Designing a minibinder against a putative pre-16S rRNA nuclease

The binder covers a mostly helical surface on a putative pre-16S rRNA nuclease from Pseudomonadota, with a strand at its edge. All structures and outcomes here come from computer prediction, not from measurement.

Target sequence: MRSRNIVNWMGLDYGRRYIGVAIGHSVTQHASSIGTVSARKGVPDWKAIDQLVSEWQPCGFIIGYPTQLDGSEQKITRDVKLFRNHLHDRYQLPCIFVCEQLTTRAARDLSPKHAPKETIDAMSAAIILQQWFDEGMPSPNHDD

Starting binder, 64 residues: SSLESLLSPEERKNYEKMKEKFKKAKNRADVLAIYVELGGGPLEPFFLALFSEWRRRMRRERAQ

In silico complex, binder last:
Amino acid sequence: MRSRNIVNWMGLDYGRRYIGVAIGHSVTQHASSIGTVSARKGVPDWKAIDQLVSEWQPCGFIIGYPTQLDGSEQKITRDVKLFRNHLHDRYQLPCIFVCEQLTTRAARDLSPKHAPKETIDAMSAAIILQQWFDEGMPSPNHDD
Amino acid sequence: SSLESLLSPEERKNYEKMKEKFKKAKNRADVLAIYVELGGGPLEPFFLALFSEWRRRMRRERAQ
């Protein structure tokens, strides 16, 4: 029997107003941006996420984890952790963080300010998912 | 026999611009700016391929 598990992974770039969404197949390991989900004060539109999960049937989620060092915890980092926990509780699927590399503060200030934010958020999710593919689809320490 | 041969002349021109801009990109913000300018629509797979190449290069240069 031909048995090739072609599974989707869903990349997510969490934000307090928008969540970028990307999809990729484990065999091709190519990410594609597919859109955004709105959020209100950090609370995602879970019905919209439900629809995407139903449509794409992902086997797990890859979530961007911002890494910054300024001497204090960022509110967005806490919200990203809560988002990961809610995803896991809701769908019972693996949720894997991918650390985003930032080279300078000035580079953040050059973010595309003129582009539609939804387009940028969706591609940010695709970049996150593509990074995870390129790294060999790493998992955290194994759990039985 | 690359997927590049399937690009229209305009798409090919934009792909070449994209390659040149990736040579200068230093960070994620630069990469996203390239996408906004050039990388949408039919060029998205090419953008992501260049991103993967760019990331590998950045990791090698950092290791040196």
């Amino acid at each position: 029997m031909r048995s090739r598990n072609i599974v989707n992974w869903m990349g997510l770039d969490y934000g307090r107003r928008y969540i970028g969404v990307a999809i990729g197949h484990s065999v091709t390991q190519h990410a594609s941006s597919i859109g955004t989900v709105s959020a209100r004060k950090g609370v995602p539109d879970w019905k919209a996420i439900d629809q995407l999960v139903s449509e794409w049937q992902p086997c797990g989620f890859i979530i961007g984890y911002p890494t910054q060092l300024d001497g204090s915890e960022q509110k967005i980092t806490r919200d990203v952790k809560l988002f990961r926990n809610h995803l896991h509780d809701r769908y019972q699927l693996p949720c894997i963080f991918v650390c985003e590399q930032l080279t300078t503060r000035a580079a953040r200030d050059l973010s595309p300010k003129h582009a539609p934010k939804e387009t940028i958020d969706a591609m940010s999710a695709a970049i996150i998912l593509q990074q995870w593919f390129d790294e060999g689809m790493p998992s955290p320490n194994h759990d039985d | 026999s690359s997927l590049e041969s399937l690009l229209s002349p305009e798409e090919r021109k934009n792909y070449e611009k994209m390659k040149e801009k990736f040579k200068k990109a230093k960070n994620r913000a630069d990469v996203l700016a390239i996408y906004v300018e050039l990388g949408g629509g039919p060029l998205e797979p090419f953008f992501l391929a260049l991103f993967s190449e760019w990331r590998r290069r950045m990791r090698r240069e950092r290791a040196q």

Each mutant is made from the best design so far and compared with it. Substitutions are always in the binder, and the residues they touch belong to the target.

1. What does glutamate do in place of Asp30, a helix 3 residue with no steady target contact? The modelled interaction gets stronger, and the substitution is kept. Glu30 reaches the target's Leu110, probably thanks to its extra methylene, and the binder's Leu32 gains contact with Ser124.

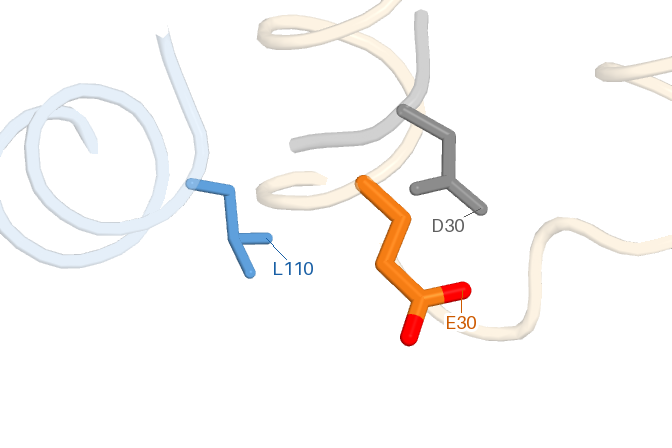
Glutamate in place of Asp30 near target Leu110, with the old side chain gray, the new one orange and the target blue, as in every close-up. Dashes in these pictures mark polar contacts in a single prediction; the text counts only contacts that most of the models share.

2. How does proline fare in place of Ala29, which rests against the target's Ala106 and Ala107? This mutant is predicted to bind worse and is dropped. Pro29 holds only Ala106, and the binder's Phe51 loses Gln130. The rigid ring may alter how helix 3 sits.

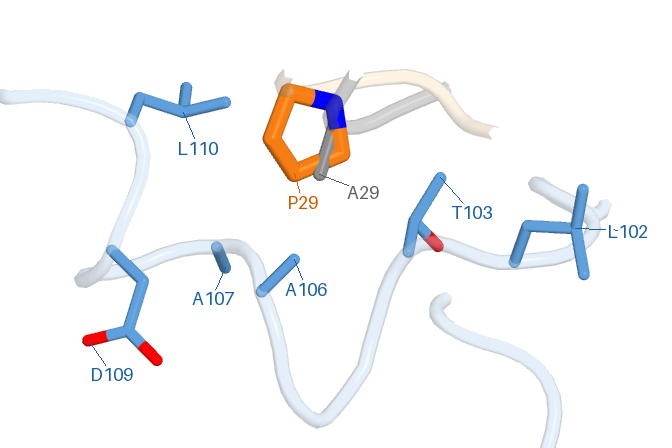
Proline in place of Ala29, near target Ala106, Ala107 and Leu110.

3. What follows from leucine in place of Glu44 and serine in place of Leu48, both in helix 4? Glu44 hydrogen-bonds to the target's Ser33, backbone included, and touches Met123; Leu48 lies against Met123 and Ala126. The pair is expected to reduce affinity sharply and is discarded. No reliable binding arrangement emerges. Lost hydrogen bonds, lost nonpolar packing or both could be responsible.

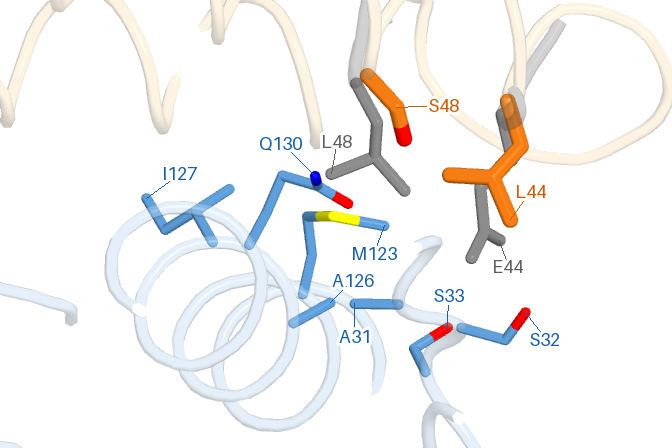
Leucine in place of Glu44 and serine in place of Leu48, overlaid on the earlier pose near target Ser33, Met123 and Ala126.

4. What about glycine in place of Ala29, the neighbor of target Ala106 and Ala107? The modelled interaction gets weaker, so alanine stays. Gly29 only grazes Thr103 and Ala107. Removing the methyl group probably costs both packing and helix stability.

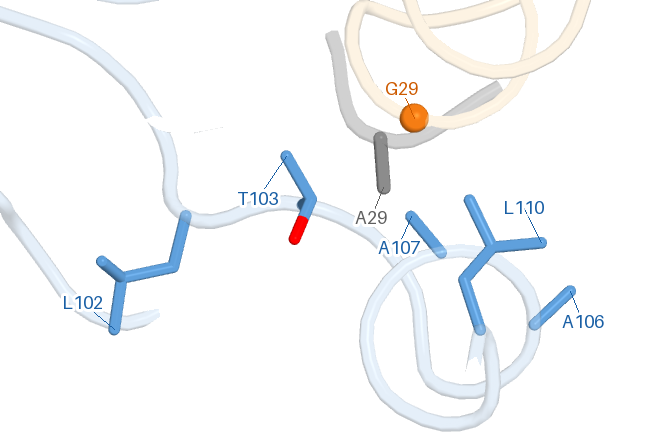
Glycine in place of Ala29, near target Thr103, Ala106 and Ala107.

5. What happens with asparagine in place of Ser52, which hydrogen-bonds from helix 4 to the target's Asp134? Predicted binding is much worse, and serine is retained. The mutant cannot be placed on the target with confidence. Asparagine also donates hydrogen bonds, so the likely difficulty is its greater size or different geometry.

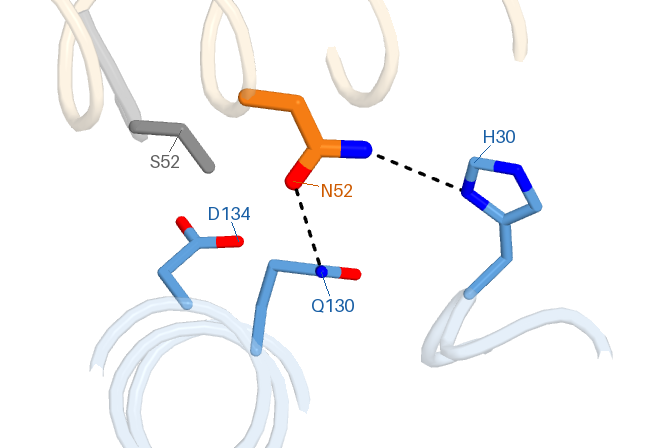
Asparagine in place of Ser52, near target Gln130 and Asp134.

6. How does histidine do in place of Arg28? This helix 3 arginine forms a salt bridge with the target's Glu100, lies against Ile127 and hydrogen-bonds to Gln131. Predicted binding is about the same, and arginine stays. His28 trades those contacts for packing against Leu102, which may compensate; the salt bridge appears dispensable.

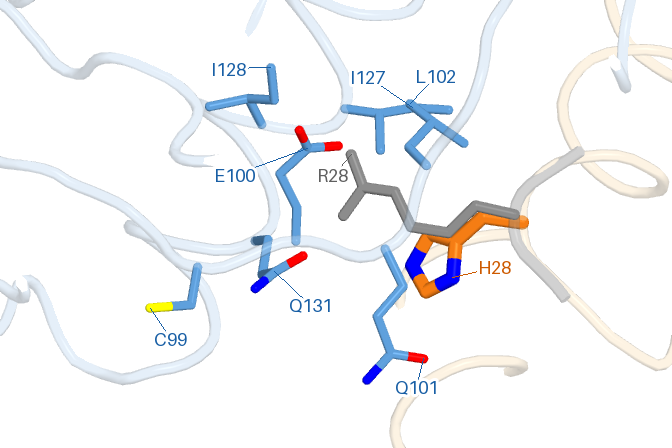
Histidine in place of Arg28, near target Glu100, Leu102, Ile127 and Gln131.

7. What comes of tyrosine in place of Leu3, in helix 1, and threonine in place of Asn27, in a loop? Neither old residue steadily touches the target. The mutant is predicted to bind better, and both substitutions carry forward. The new residues make no steady contact either, so the interface explains neither the gain nor which one supplies it.

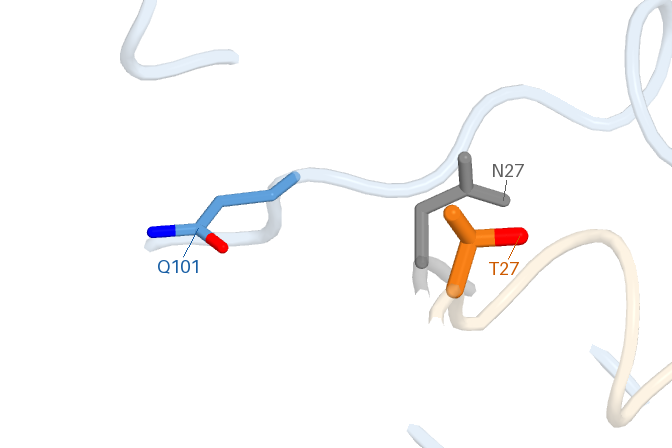
Threonine in place of Asn27, near target Gln101.

8. What is the effect of glutamine in place of Ala33, which sits in helix 3 against the target's Leu110? The modelled interaction gets far weaker, and the mutant is set aside. Gln33 merely brushes Ser111, although the binder's Phe47 gains Ile127. A long polar side chain probably fits poorly where a methyl group meets leucine.

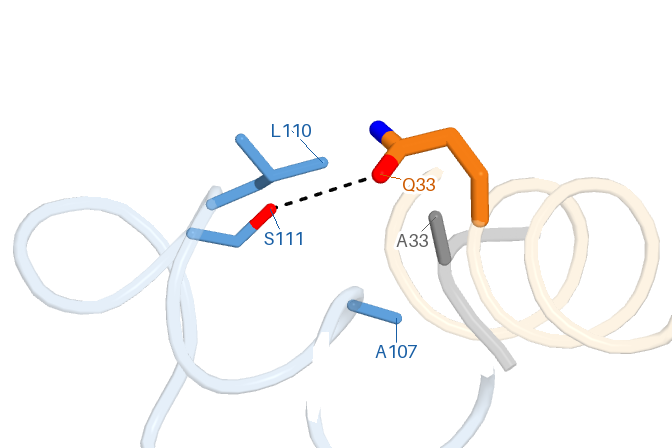
Glutamine in place of Ala33, near target Ala107, Leu110 and Ser111.

9. How about methionine in place of Leu32 and isoleucine in place of Ala33? Leu32 nestles among the target's Ala107, Met123, Ser124 and Ile127, while Ala33 meets Leu110. Together they are expected to reduce affinity greatly, and neither is kept. Met32 loses Ser124 and Ile33 retains Leu110; elsewhere in the binder, Ala29 loses Ala107 and Phe47 gains Ile127. Bulk at position 33 may displace the helix, consistent with the glutamine result, but methionine could contribute too.

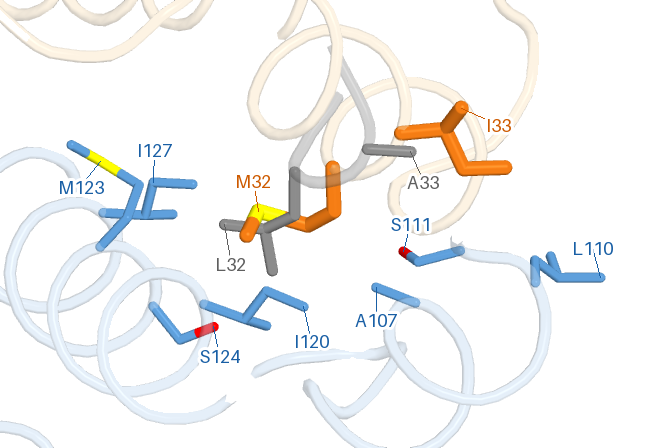
Methionine in place of Leu32 and isoleucine in place of Ala33, near target Leu110, Met123, Ser124 and Ile127.

10. What results from tyrosine in place of Arg28 and phenylalanine in place of Tyr35, both in helix 3? Arg28 hydrogen-bonds to the target's Gln131, and Tyr35 lies against Thr119 and Met123. This mutant is predicted to bind far worse and is dropped. Its position on the target is uncertain, and the effects of a large ring at 28 and a missing hydroxyl at 35 cannot be separated.

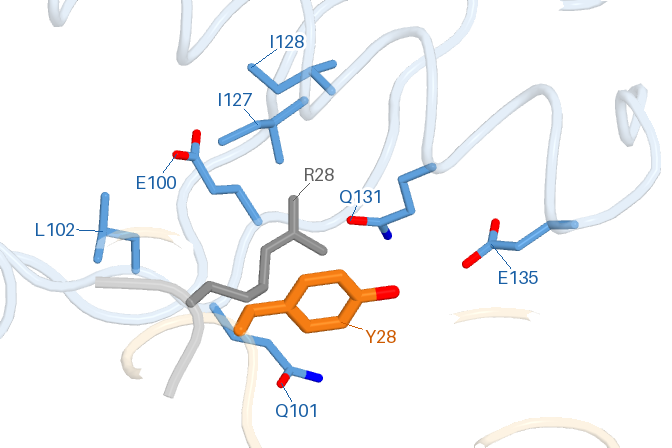
Tyrosine in place of Arg28, near target Glu100, Ile127 and Gln131.

11. What changes with alanine in place of Val36 and lysine in place of Arg59? Val36, in helix 3, contacts the target's Ser111 and Ile120; Arg59, in helix 4, only grazes Glu135. The pair is expected to enhance affinity and joins the best design so far. Ala36 keeps both partners, while Lys59 has no steady contact. Alanine may fit more comfortably and favors helices, though neither substitution is tested alone.

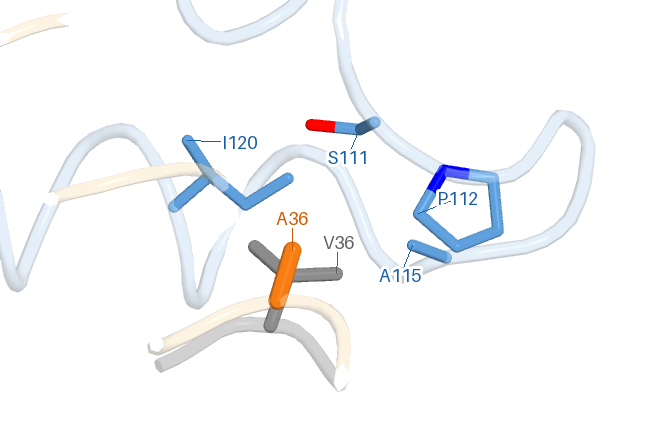
Alanine in place of Val36, near target Ser111, Ala115 and Ile120.

12. How does threonine fare in place of Arg28, which lies against the target's Ile127 and hydrogen-bonds to Gln131? The modelled interaction gets much weaker, so arginine remains. No dependable bound structure is found. Short, branched threonine may reach neither arginine's partners nor the alternative that histidine finds.

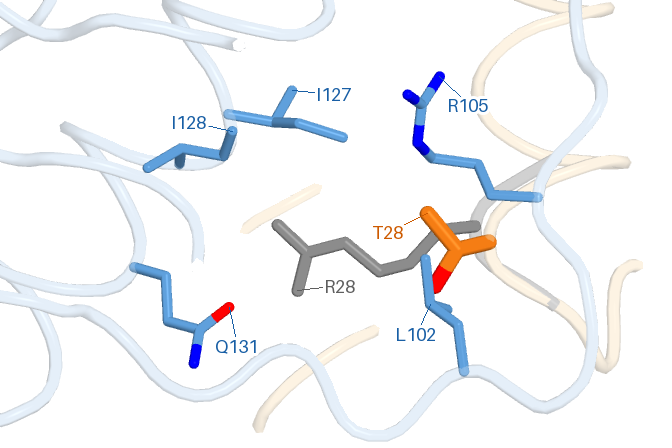
Threonine in place of Arg28, overlaid on the earlier pose near target Leu102, Ile127 and Gln131.

13. What does leucine do in place of Val31, a helix 3 residue without steady target contact? The mutant is predicted to bind better and becomes the best design so far. Leu31 also stays clear of the target, but the binder's Leu32 gains Ile120 and its Leu48 gains Ile127. Leucine, a better helix former, may act indirectly by settling the binder's own packing.

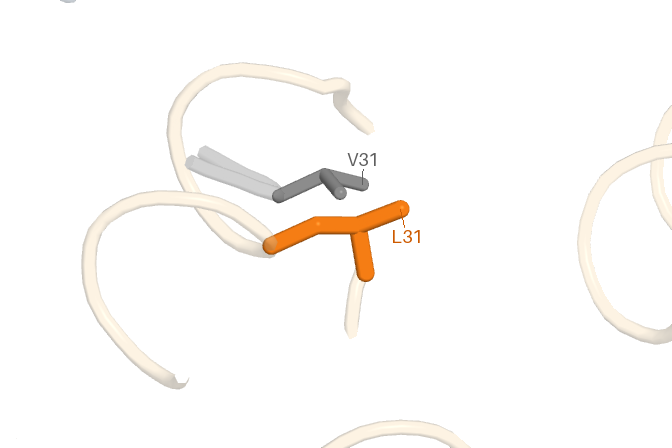
Leucine in place of Val31, with no target residue close enough to be drawn.

14. What follows from lysine in place of Ala29 and asparagine in place of Phe47? Ala29 touches the target's Ala107, and Phe47, in helix 4, touches Met123. Expected affinity falls steeply, and both are discarded. The complex cannot be modelled confidently. Lysine may crowd a tight spot, asparagine removes a nonpolar ring, and either could account for the loss.

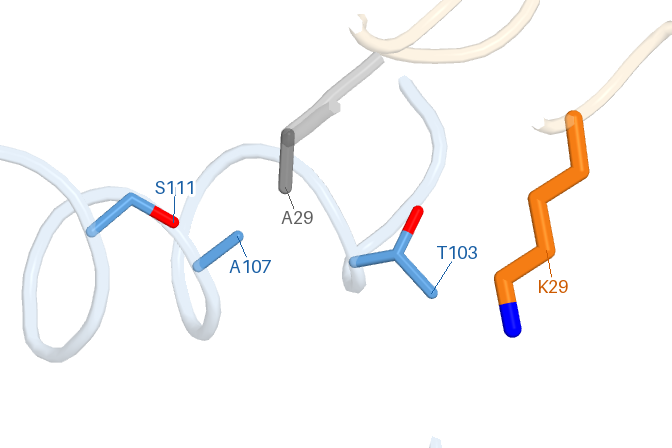
Lysine in place of Ala29, overlaid on the earlier pose near target Thr103, Ala107 and Ser111.

15. What about lysine in place of Arg62, near the end of helix 4 and without steady target contact? The modelled interaction is essentially unchanged, and arginine stays. Lys62 likewise finds no partner, though the binder's Leu32 loses Ile120. Exchanging positive side chains outside the interface probably matters little.

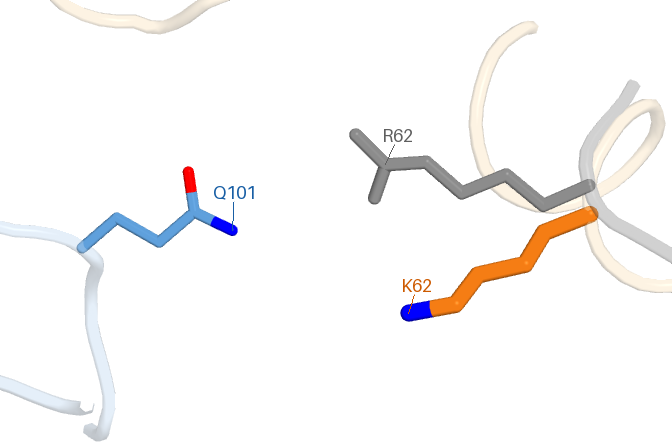
Lysine in place of Arg62, near target Gln101.

16. What happens with arginine in place of Tyr35, whose ring rests on the target's Thr119 and Met123? This mutant is predicted to bind much worse and is not kept. It finds no convincing position on the target. A flexible, charged side chain is probably a poor replacement for a flat ring against methionine.

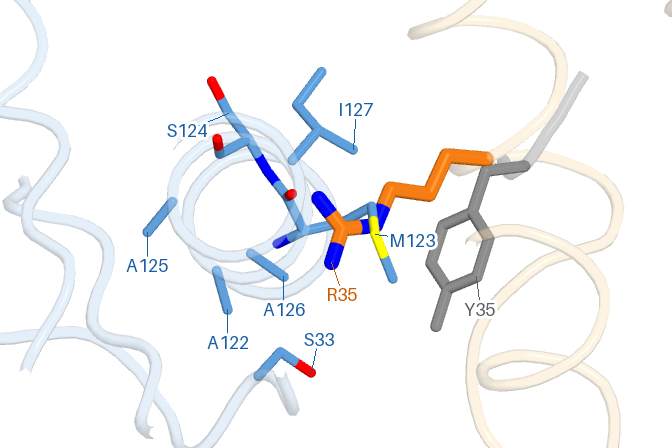
Arginine in place of Tyr35, overlaid on the earlier pose near target Ser33 and Met123.

17. How does arginine do in place of Glu44, which hydrogen-bonds to the target's Ser33 and touches Met123? It is expected to reduce affinity severely, so glutamate remains. The bound arrangement becomes uncertain. Like the leucine tried earlier, arginine's side chain cannot accept hydrogen bonds as a carboxylate does, which likely costs the hold on Ser33.

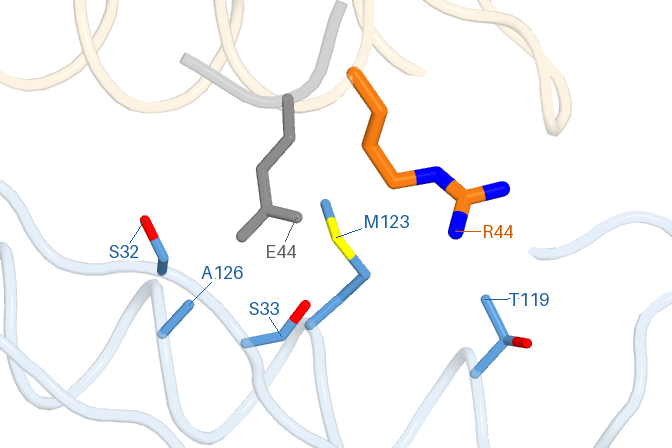
Arginine in place of Glu44, near target Ser32, Ser33 and Met123.

18. What comes of tryptophan in place of Ala29 and isoleucine in place of Ala36, which touch the target's Ala107 and Ile120 respectively? The modelled interaction gets far weaker, and neither is kept. Trp29 adds Thr103 and Ile36 adds Ala115 and Thr119, while the binder's Phe47 gains Ile127 and its Leu32 loses Ile120. Despite the extra contacts, either bulky residue may lever helix 3 out of position.

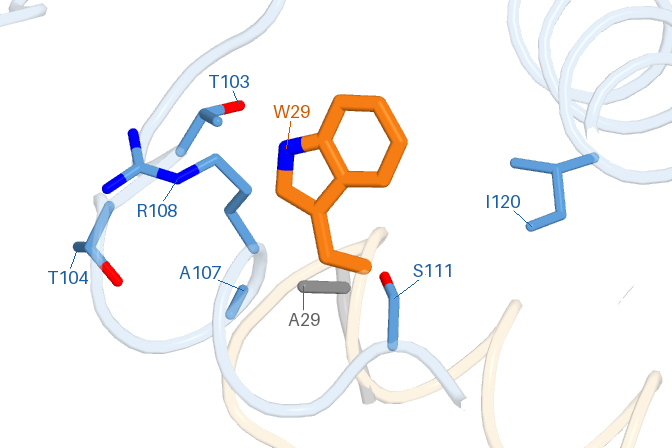
Tryptophan in place of Ala29, near target Thr103, Ala107 and Ser111.

The overall best is mutant 13, which carries Tyr3, Thr27, Glu30, Leu31, Ala36 and Lys59. It has a confidently modelled interface and is predicted to bind far better than the starting design.

Final sequence: SSYESLLSPEERKNYEKMKEKFKKAKTRAELLAIYAELGGGPLEPFFLALFSEWRRRMKRERAQ

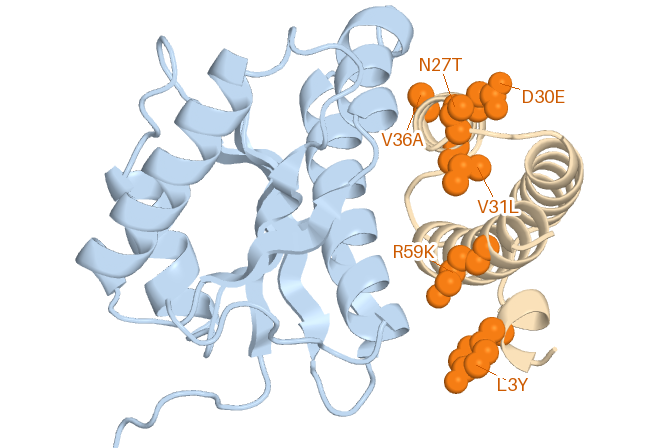
The final complex, with the target pale blue, the binder pale orange and side chains that differ from the start as orange spheres.

The predictions favor nonpolar cover for the target's Ile120, Met123 and Ile127, supplied by the binder's Leu32, Tyr35, Phe47, Leu48 and Phe51. Around this patch they favor an acceptor, Glu44, for target Ser33; a small hydroxyl, Ser52, for Asp134; and Arg28 for Gln131, with histidine tolerated there. The binder's Arg55 forms a salt bridge with Glu135, but neither it nor Phe51 is tested.

On helix 3, the predictions favor alanine at 29, 33 and, less certainly, 36, with Glu30 and Leu31 alongside. They argue against bulk at those alanines, glycine or proline at 29, threonine at 28, arginine at 35 or 44, and asparagine at 52.